Scientist: What surface of the target does this antibody cover?

Colleague: A mostly helical face of a TonB C-terminal domain-containing protein from Pasteurella. Two stretches of its sequence form the site, mixing charged side chains with aromatic and aliphatic ones. The structures and binding effects here are all model predictions, so experiments might tell a different story.

Scientist: The target sequence is: MKPLKLLFCLLLTSCTIKETAYSPIKDNHSPPIYSGCEQYGKEQLKRCFQTKISQHIYKYSDTLKSYASDKEEPIKITVFFNIEKTGIVKITSVKPEIMKQDIVDILKRLPPIKPAMNNNKPVTAEFRLPIRIQFSK

The starting antibody Fv is: VH: EVQLVESGGGLVQPDGSLRLSCAVSGYTLKDNNALNWIRQAPGKGLEWVASVGYPGSNHYNPSVKGRITISRDDSKNTFYLQMNSLRAEDTAVYYCARLNLRLPPRPFDVWGQGTLVTVSS VL: DIQLTQSPSSLSASVGDRVTITCRASQSITFFGVSFLNWYQQKPGKAPKLLIYAAKKLQSGVPSRFSGSGSGTDFTLTISSLQPEDFATYYCQQSYYPPRTFGQGTKVEIK

Predicted structure:
């Protein structure tokens, strides 16, 4: 019984970031920090994290175009991943599974992320990232 | 125009090692194309062996995991298959082939001529 | 792993005959209307050559007597009027989900 921790961006062919759903953080808990986001407060940290992840996905999204429909319907993907105590991102599952290897390859290149903290100790945090891919005609 | 040329095949003893090369001409590898090794034992069908794509995105058939390493040298536009602990069942013609990751069905759209590896006692 | 089963394993036919080869996948390999199934022709002593991609699309330079059809799990390669140069082994192949797999092949012999 784990709460929804953090929900990430919808992805279009021009790679637009959408608002993420956010799980409440317990007392003395801080969110993960993406490299280059250290200077921001908690609200801006979430936005910086979303932006950095989305920019990374956009950079390598060309291989996802092979799943596009001729019907111009967006492809919806949900990526379940952890940010480990070490800051390493581990993919736990991808829905639909057809894209799992592509998503693993895209996210494998992420730099280490400062892990979530609870009482000044690093903790593993779980995430659900919805991605929407819209390809133009 | 685009050509893939395998080399490095030959006769090798069981438990030996061999390095195959695939020289690419007519284009430079981009992230949206992947180089693959596919093998065919004498009188048998085709079996996918390994792929190399973006650095860190190498993939292997479970049947060869732990014995085979695929790599690339972008300065030479060349790809390699390092095979170790070779067994008689590794005897095959080895093809390199381009997987087109941008074309929806991801076909192997360009093939080399193949290089024969024979593992005999 | 997704298994592909071709039928028949071999066949013998005369020049001018209509030839049909089937390929059955152990699970659906169609996603959003795109079938991740490809057909290859391999002549003796030669590398395979891409013939049809996305189940039904002809690769450049492939004669129009070749056609493909099907979706989901059941696919067909048809040669409408067999020619002497069509003596070869034909393989179906899926790129839907790793590992990428091939059918066992269908050998076509000209009488």
């Amino acid at each position: 019984m784990k709460p929804l921790k953090l929900l990430f961006c919808l992805l279009l062919t021009s790679c637009t970031i959408k608002e993420t759903a956010y799980s409440p953080i317990k007392d003395n808990h801080s969110p993960p920090i993406y490299s280059g986001c250290e200077q921001y407060g908690k609200e801006q940290l979430k936005r910086c994290f979303q932006t950095k992840i989305s920019q990374h996905i956009y950079k390598y999204s060309d291989t996802l175009k092979s799943y596009a429909s001729d019907k111009e319907e967006p492809i919806k993907i949900t990526v379940f991943f952890n940010i480990e105590k070490t800051g390493i991102v581990k993919i736990t599952s991808v829905k639909p599974e057809i894209m799992k290897q592509d998503i693993v390859d895209i996210l494998k290149r992420l730099p280490p992320i400062k892990p979530a903290m609870n009482n000044n100790k690093p903790v593993t945090a779980e995430f659900r990232l919805p991605i929407r891919i819209q390809f133009s005609k | 125009e685009v050509q893939l040329v395998e080399s490095g095949g030959g006769l090798v003893q069981p438990d030996g090692s061999l390095r195959l090369s695939c020289a690419v001409s007519g284009y430079t590898l981009k992230d949206n194309n992947a180089l693959n090794w596919i093998r065919q034992a004498p009188g048998k069908g085709l079996e996918w062996v390994a792929s190399v794509g973006y650095p860190g995105s190498n993939h292997y058939n479970p049947s060869v995991k732990g014995r085979i390493t695929i790599s690339r040298d972008d300065s030479k536009n060349t790809f390699y298959l390092q095979m170790n602990s070779l067994r008689a069942e590794d005897t095959a013609v080895y093809y390199c082939a381009r997987l087109n990751l941008r074309l929806p069905p991801r076909p192997f759209d360009v093939w080399g001529q193949g290089t024969l590896v024979t593992v005999s006692s | 792993d997704i298994q592909l089963t071709q039928s028949p394993s071999s066949l013998s036919a005369s020049v001018g005959d209509r030839v049909t080869i089937t390929c059955r996948a152990s699970q659906s390999i169609t996603f959003f209307g795109v079938s991740f199934l490809n057909w290859y022709q391999q002549k003796p002593g030669k590398a395979p050559k891409l013939l049809i991609y996305a189940a039904k699309k002809l690769q450049s330079g492939v004669p129009s007597r070749f056609s493909g059809s099907g979706s989901g799990t059941d696919f067909t390669l048809t040669i409408s009027s067999l020619q002497p140069e069509d003596f070869a082994t034909y393989y179906c192949q899926q790129s839907y989900y790793p590992p990428r797999t091939f059918g066992q092949g269908t050998k076509v012999e000209i009488k």

Where do the two chains sit?

Colleague: Numbering runs sequentially along each chain. I call antibody residues heavy or light, and any other residue is the target's. The light chain covers Tyr67 and the stretch from Pro96 to Gln101. The heavy chain reaches from Asp62 and Thr63 across to Asp105 and Arg109. Each candidate is compared with the baseline, the best design so far.

Scientist: What does light F32N do, in CDR-L1?

Colleague: Predicted affinity increases, and this becomes the baseline. The phenylalanine only grazes Tyr67, Ser69, Pro74 and Ile75. Asparagine hydrogen-bonds to the Tyr67 backbone and rests against Ser69. A small polar group with a definite partner seems to suit this edge better than a loosely placed ring.

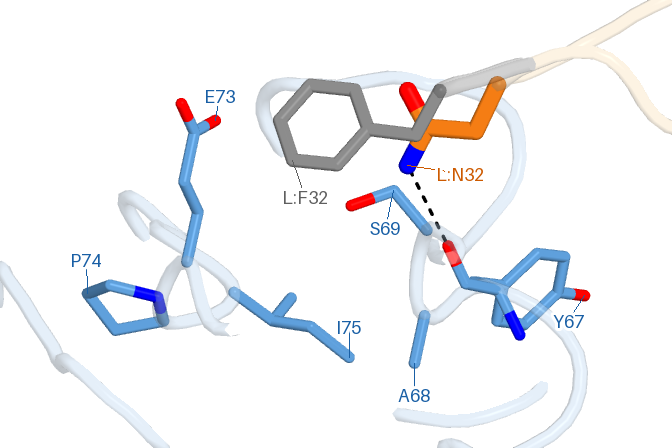
Light F32N near target Tyr67, Ser69, Pro74 and Ile75, with the old side chain gray, the new one orange and target residues blue. The close-ups each come from a single predicted structure, whose polar contacts are dashed; the text follows the consensus of the predictions, so the two can differ.

Scientist: And light F36L, in the same loop?

Colleague: Computed binding goes down, so light Phe36 stays. Its ring lies against Tyr67 and Ile98, whereas leucine just brushes Tyr67. The hydrogen bond from heavy Asn32 to Asp62 also disappears. Leucine is still hydrophobic, but it probably lacks the reach and flat face to cover both residues.

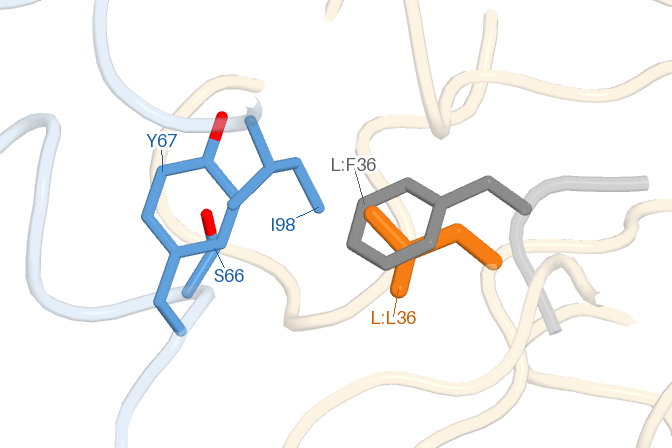
Light F36L beside target Ser66, Tyr67 and Ile98.

Scientist: What about heavy R106Y + light F36L + light P98Y?

Colleague: Predicted binding is greatly reduced, and the candidate is dropped. It has no reliable pose, so I can only describe what the baseline has. Heavy Arg106, in CDR-H3, hydrogen-bonds to Ser66, Tyr67 and the Thr63 backbone, lies against Tyr67 and forms a salt bridge with Asp102. Tyrosine cannot supply that charge. Light Pro98 sits against Gln101, and light F36L is already unfavorable alone. Losing the arginine is a plausible cause, but this combination doesn't isolate it.

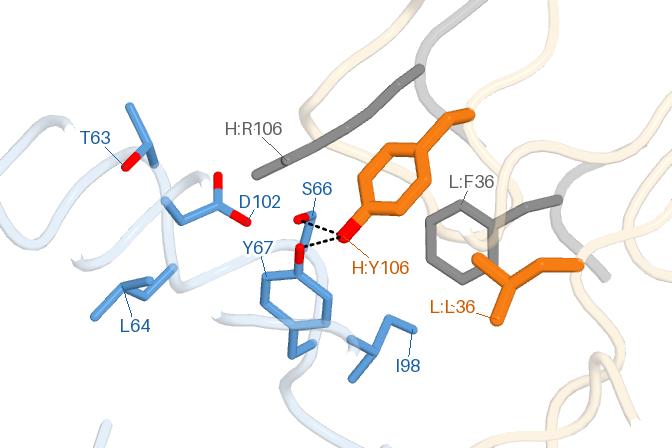
Heavy R106Y and light F36L among target Thr63, Ser66, Tyr67, Ile98 and Asp102.

Scientist: How does heavy N32Y fare, in CDR-H1?

Colleague: It outperforms the baseline in silico and is carried forward. The asparagine hydrogen-bonds to Asp62, while the tyrosine gives up that bond and makes only glancing contact with Thr63. The contacts don't explain the gain.

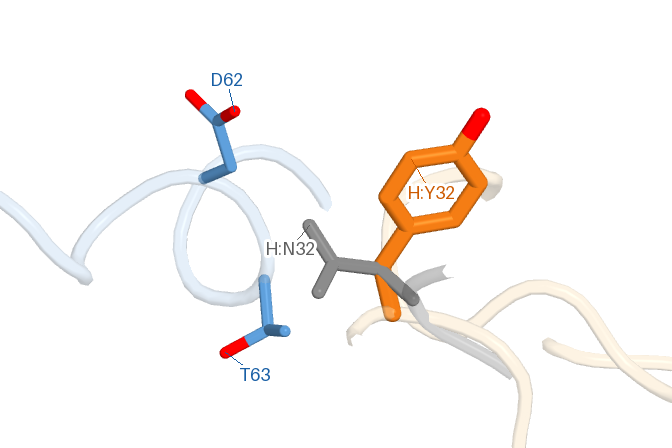
Heavy N32Y next to target Asp62 and Thr63.

Scientist: What happens with heavy Y54V, in CDR-H2?

Colleague: Predicted binding is essentially unchanged, and the tyrosine stays. It hydrogen-bonds to the backbone of Asp105 and Ile106 and leans on Asp105 and Arg109. Valine keeps only a faint touch on Arg109. Those tyrosine contacts apparently add little net benefit, perhaps because water serves the same polar groups about as well.

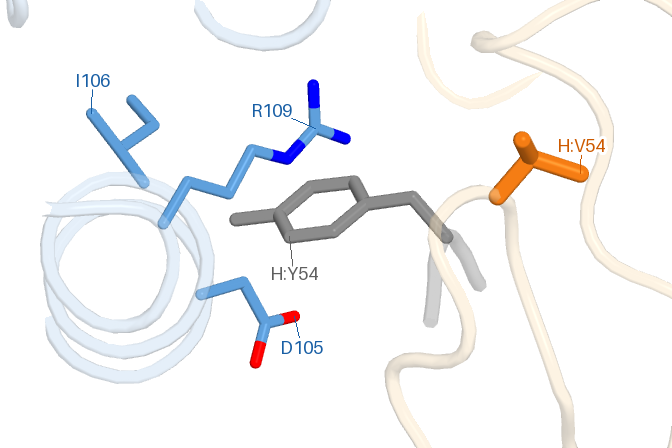
Heavy Y54V beside target Asp105, Ile106 and Arg109.

Scientist: And light G33S?

Colleague: Computed binding holds about level, so the baseline keeps its glycine. Neither residue makes lasting contact with the target. This spot in CDR-L1 seems to accept a small side chain without gaining from it.

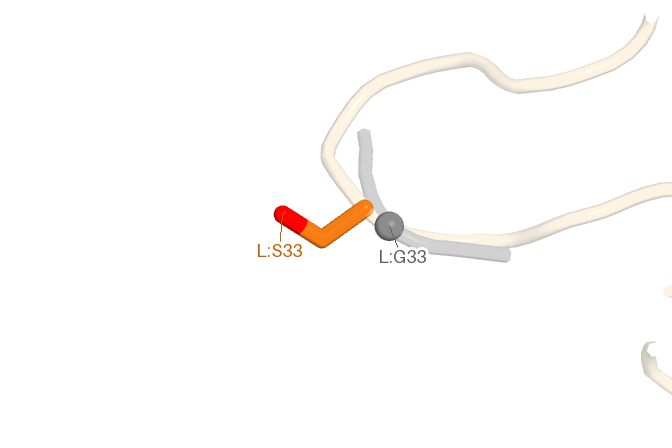
Light G33S, with no target residue close enough to be drawn.

Scientist: What comes of heavy Y54L + heavy L103F + light F31R?

Colleague: Predicted affinity decreases sharply, and none of these mutations is kept. No dependable pose emerges. In the baseline, heavy Tyr54 lies on Asp105 and Arg109, heavy Leu103 skims Ser66, and light Phe31 nestles among Tyr67, Pro96, Ile98 and Met99. Putting a charge into that hydrophobic patch looks costly, though either heavy mutation could also contribute.

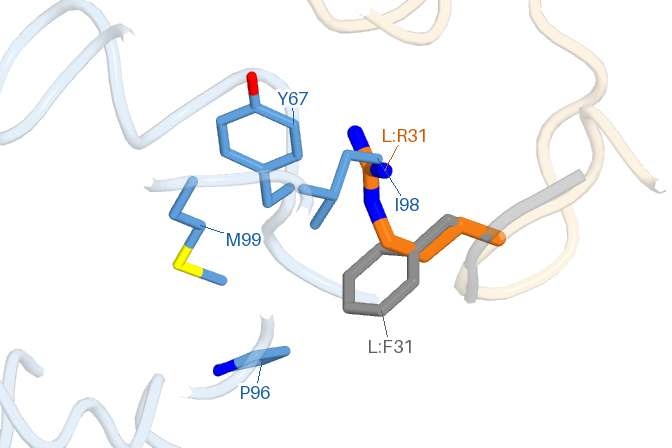
Light F31R, overlaid on the baseline pose, with target Tyr67, Pro96, Ile98 and Met99.

Scientist: What about light F31P by itself?

Colleague: It is predicted to weaken binding severely, so light Phe31 remains. Again the complex cannot be placed with confidence, and this time a single mutation is responsible. Proline is too short to replace a ring that spans Tyr67, Pro96, Ile98 and Met99, and it may also distort CDR-L1. Both candidates that replace this phenylalanine fit the idea that it anchors the light chain.

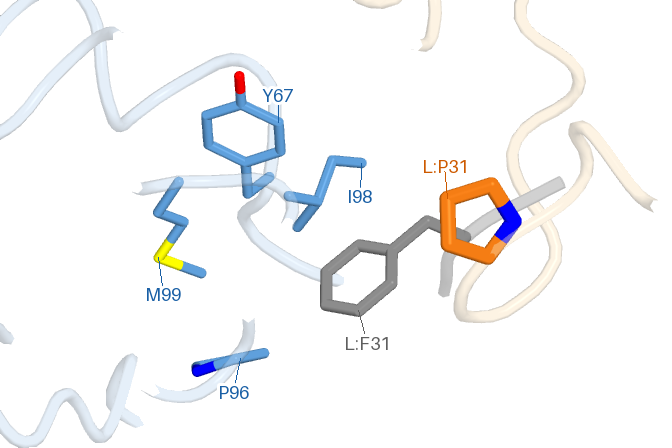
Light F31P, overlaid on the baseline pose, with target Tyr67, Pro96, Ile98 and Met99.

Scientist: How about heavy N33Y + heavy G53R + heavy R102T?

Colleague: Predicted binding is improved, and all three enter the baseline. Heavy position 33 has no stable target contact as either residue. Heavy Gly53 has none either, but arginine there forms a salt bridge with Asp105. Heavy Thr102 still rests on Asp62, without the salt bridge its arginine makes. In effect, a positive charge moves from one acidic residue to another. The new pairing may be better placed, but no mutation can be credited separately.

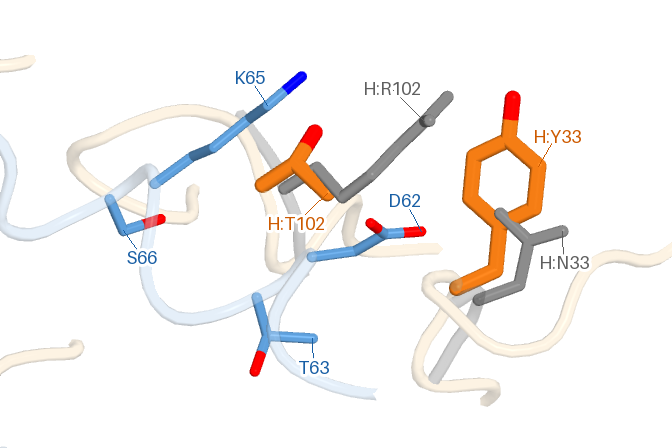
Heavy R102T and heavy N33Y near target Asp62, Thr63, Lys65 and Ser66.

Scientist: What does heavy S57T do?

Colleague: Predicted affinity stays about the same, and the serine is retained. Serine hydrogen-bonds to Asp105, whereas threonine simply sits against it. The added packing may offset the lost bond, or that bond may be worth little.

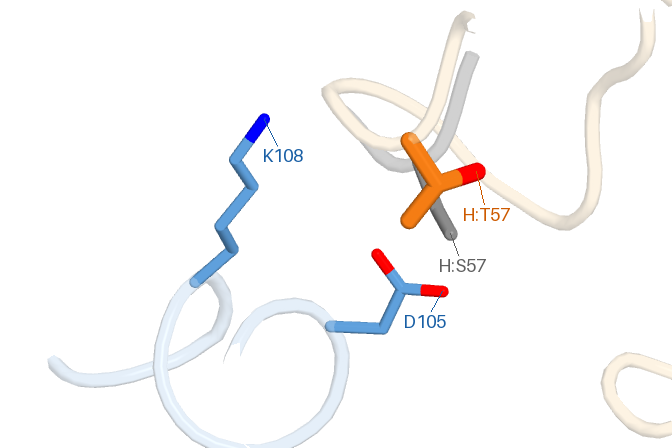
Heavy S57T beside target Asp105 and Lys108.

Scientist: And heavy Y32F + heavy S57K + heavy L103G?

Colleague: Computed binding goes down steeply, leaving the baseline as it is. Heavy Phe32 settles on Asp62, which the tyrosine only brushes. Heavy Gly103 swaps a slight touch on Ser66 for a backbone hydrogen bond to it. Heavy Lys57 gives up the serine's bond to Asp105 and lies against Lys108.

The neighbors shift too. Heavy Tyr54 loses its contacts with Asp105, and heavy Gly56 loses its backbone bond to Lys108. New packing appears between heavy Arg53 and Asp105, heavy Pro55 and Arg109, and light Phe36 and Ser66. Repulsion between the lysines or a looser CDR-H3 could explain the drop, but the mutations can't be separated.

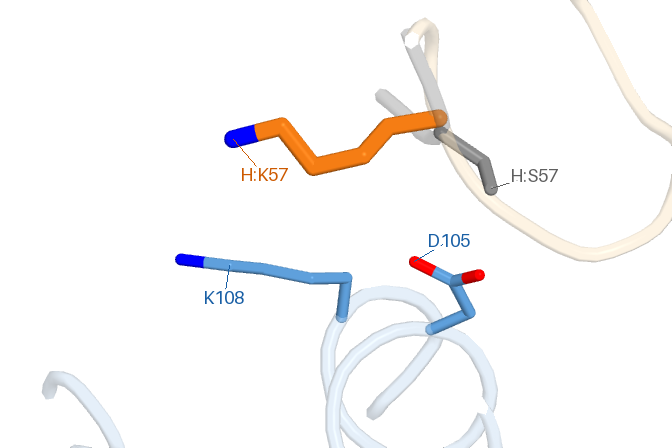
Heavy S57K next to target Asp105 and Lys108.

Scientist: What about heavy P104R, in CDR-H3?

Colleague: It underperforms in silico, so the proline stays. Both residues rest on Ser66, and arginine adds a hydrogen bond to the Ala68 backbone and a salt bridge with Asp70. Heavy Thr102 also gains packing against Lys65, and heavy Arg106 against Ser66. These contacts don't account for the decline. Proline may hold the loop in a useful shape, which could be worth more than the added polar bonds.

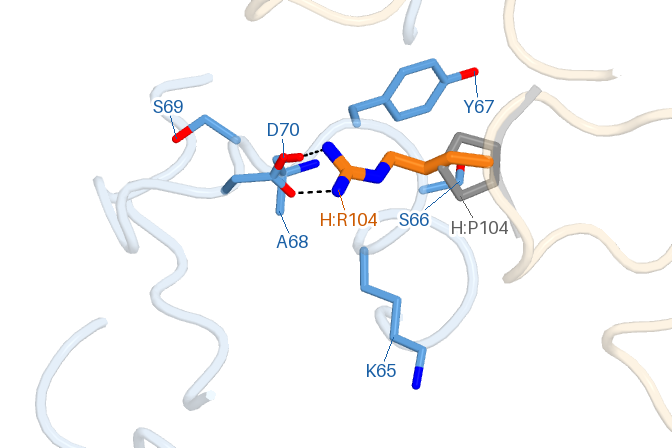
Heavy P104R along the target stretch from Lys65 to Asp70.

Scientist: How does light Y97S turn out, in CDR-L3?

Colleague: Predicted affinity decreases, and the mutation is left out. The tyrosine hydrogen-bonds to Glu97 and lies across Glu97 and Ile98. Serine has no persistent contact. It keeps a hydroxyl, but presumably cannot reach the target without the ring.

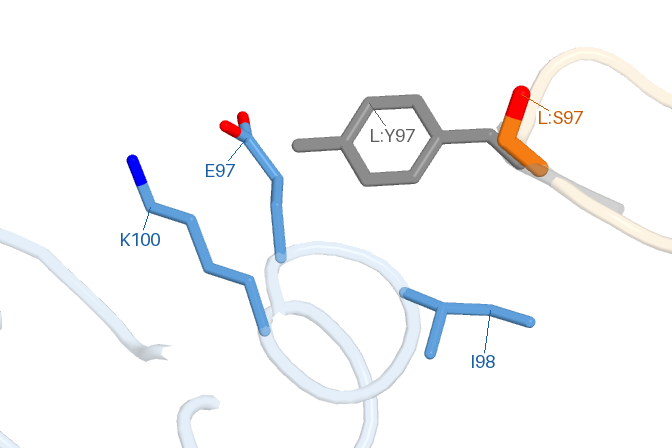
Light Y97S near target Glu97, Ile98 and Lys100.

Scientist: And heavy P55V, in CDR-H2?

Colleague: That is predicted to weaken binding, so heavy Pro55 is kept. The proline has no regular target contact, while valine presses against Arg109. Heavy Ser57 gains a hydrogen bond to Lys108, but heavy Tyr54 loses its contacts with Asp105 and Arg109, and heavy Arg53 ends up near the like charge of Arg109. Since heavy Y54V makes little difference on an earlier baseline, a shifted loop and charge repulsion seem likelier causes than the lost tyrosine contacts alone.

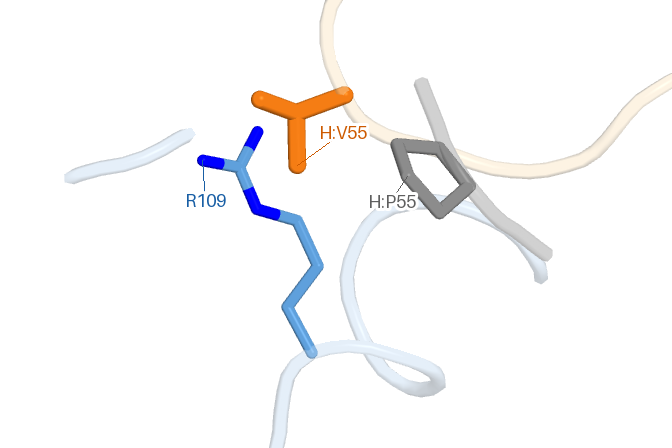
Heavy P55V beside target Arg109, with the old binder overlaid on the new pose.

Scientist: What does light Y97R give?

Colleague: Predicted binding is reduced, and light Tyr97 stays. Arginine might look like a natural partner for Glu97, yet it hardly reaches it and forms no salt bridge. The tyrosine's hydrogen bond and its packing on Ile98 are gone. Together with the serine result, this suggests that the position needs the ring's fit, which neither a hydroxyl nor an opposite charge replaces.

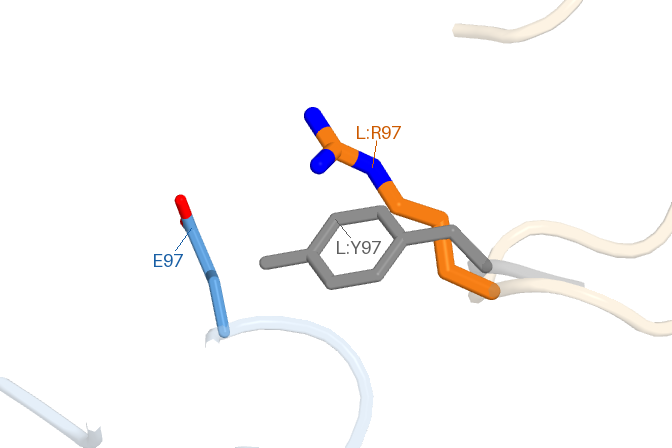
Light Y97R beside target Glu97, with the old binder overlaid on the new pose.

Scientist: Which design is best overall?

Colleague: The one carrying light F32N + heavy N32Y + heavy N33Y + heavy G53R + heavy R102T. It far outperforms the starting antibody in silico, though confidence in its predicted interface is only moderate.

Its sequence is: VH: EVQLVESGGGLVQPDGSLRLSCAVSGYTLKDYYALNWIRQAPGKGLEWVASVRYPGSNHYNPSVKGRITISRDDSKNTFYLQMNSLRAEDTAVYYCARLNLTLPPRPFDVWGQGTLVTVSS VL: DIQLTQSPSSLSASVGDRVTITCRASQSITFNGVSFLNWYQQKPGKAPKLLIYAAKKLQSGVPSRFSGSGSGTDFTLTISSLQPEDFATYYCQQSYYPPRTFGQGTKVEIK

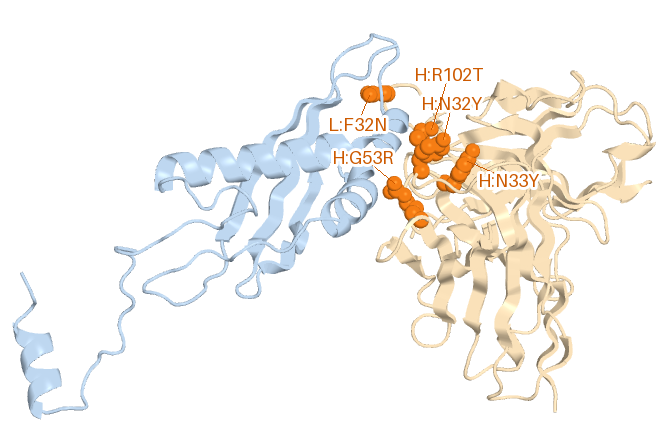
The whole final complex, with the target pale blue, the binder pale orange and the side chains that differ from the start as orange spheres.

Scientist: So what does this target want from a binder?

Colleague: The predictions favor aromatic cover over the patch formed by Tyr67, Pro96, Ile98 and Met99. That means phenylalanine at light 31 and 36, and tyrosine at light 97, where it also bonds to Glu97. At the edge, they favor asparagine at light 32, bonding to the Tyr67 backbone.

On the heavy side, the favored design pairs heavy Arg106 with Asp102, heavy Arg53 with Asp105 and heavy Asp31 with Arg109, although none of these salt bridges is tested alone. Tyrosine is preferred to asparagine at heavy 32, for reasons the contacts don't show. Heavy 54, heavy 57 and light 33 tolerate valine, threonine and serine, respectively.

The predictions argue against shrinking the light-chain aromatics or swapping them for charges, and against replacing heavy Pro55 or Pro104, which probably shape their loops. More tentatively, they discourage crowding positive charge against Lys108 and Arg109.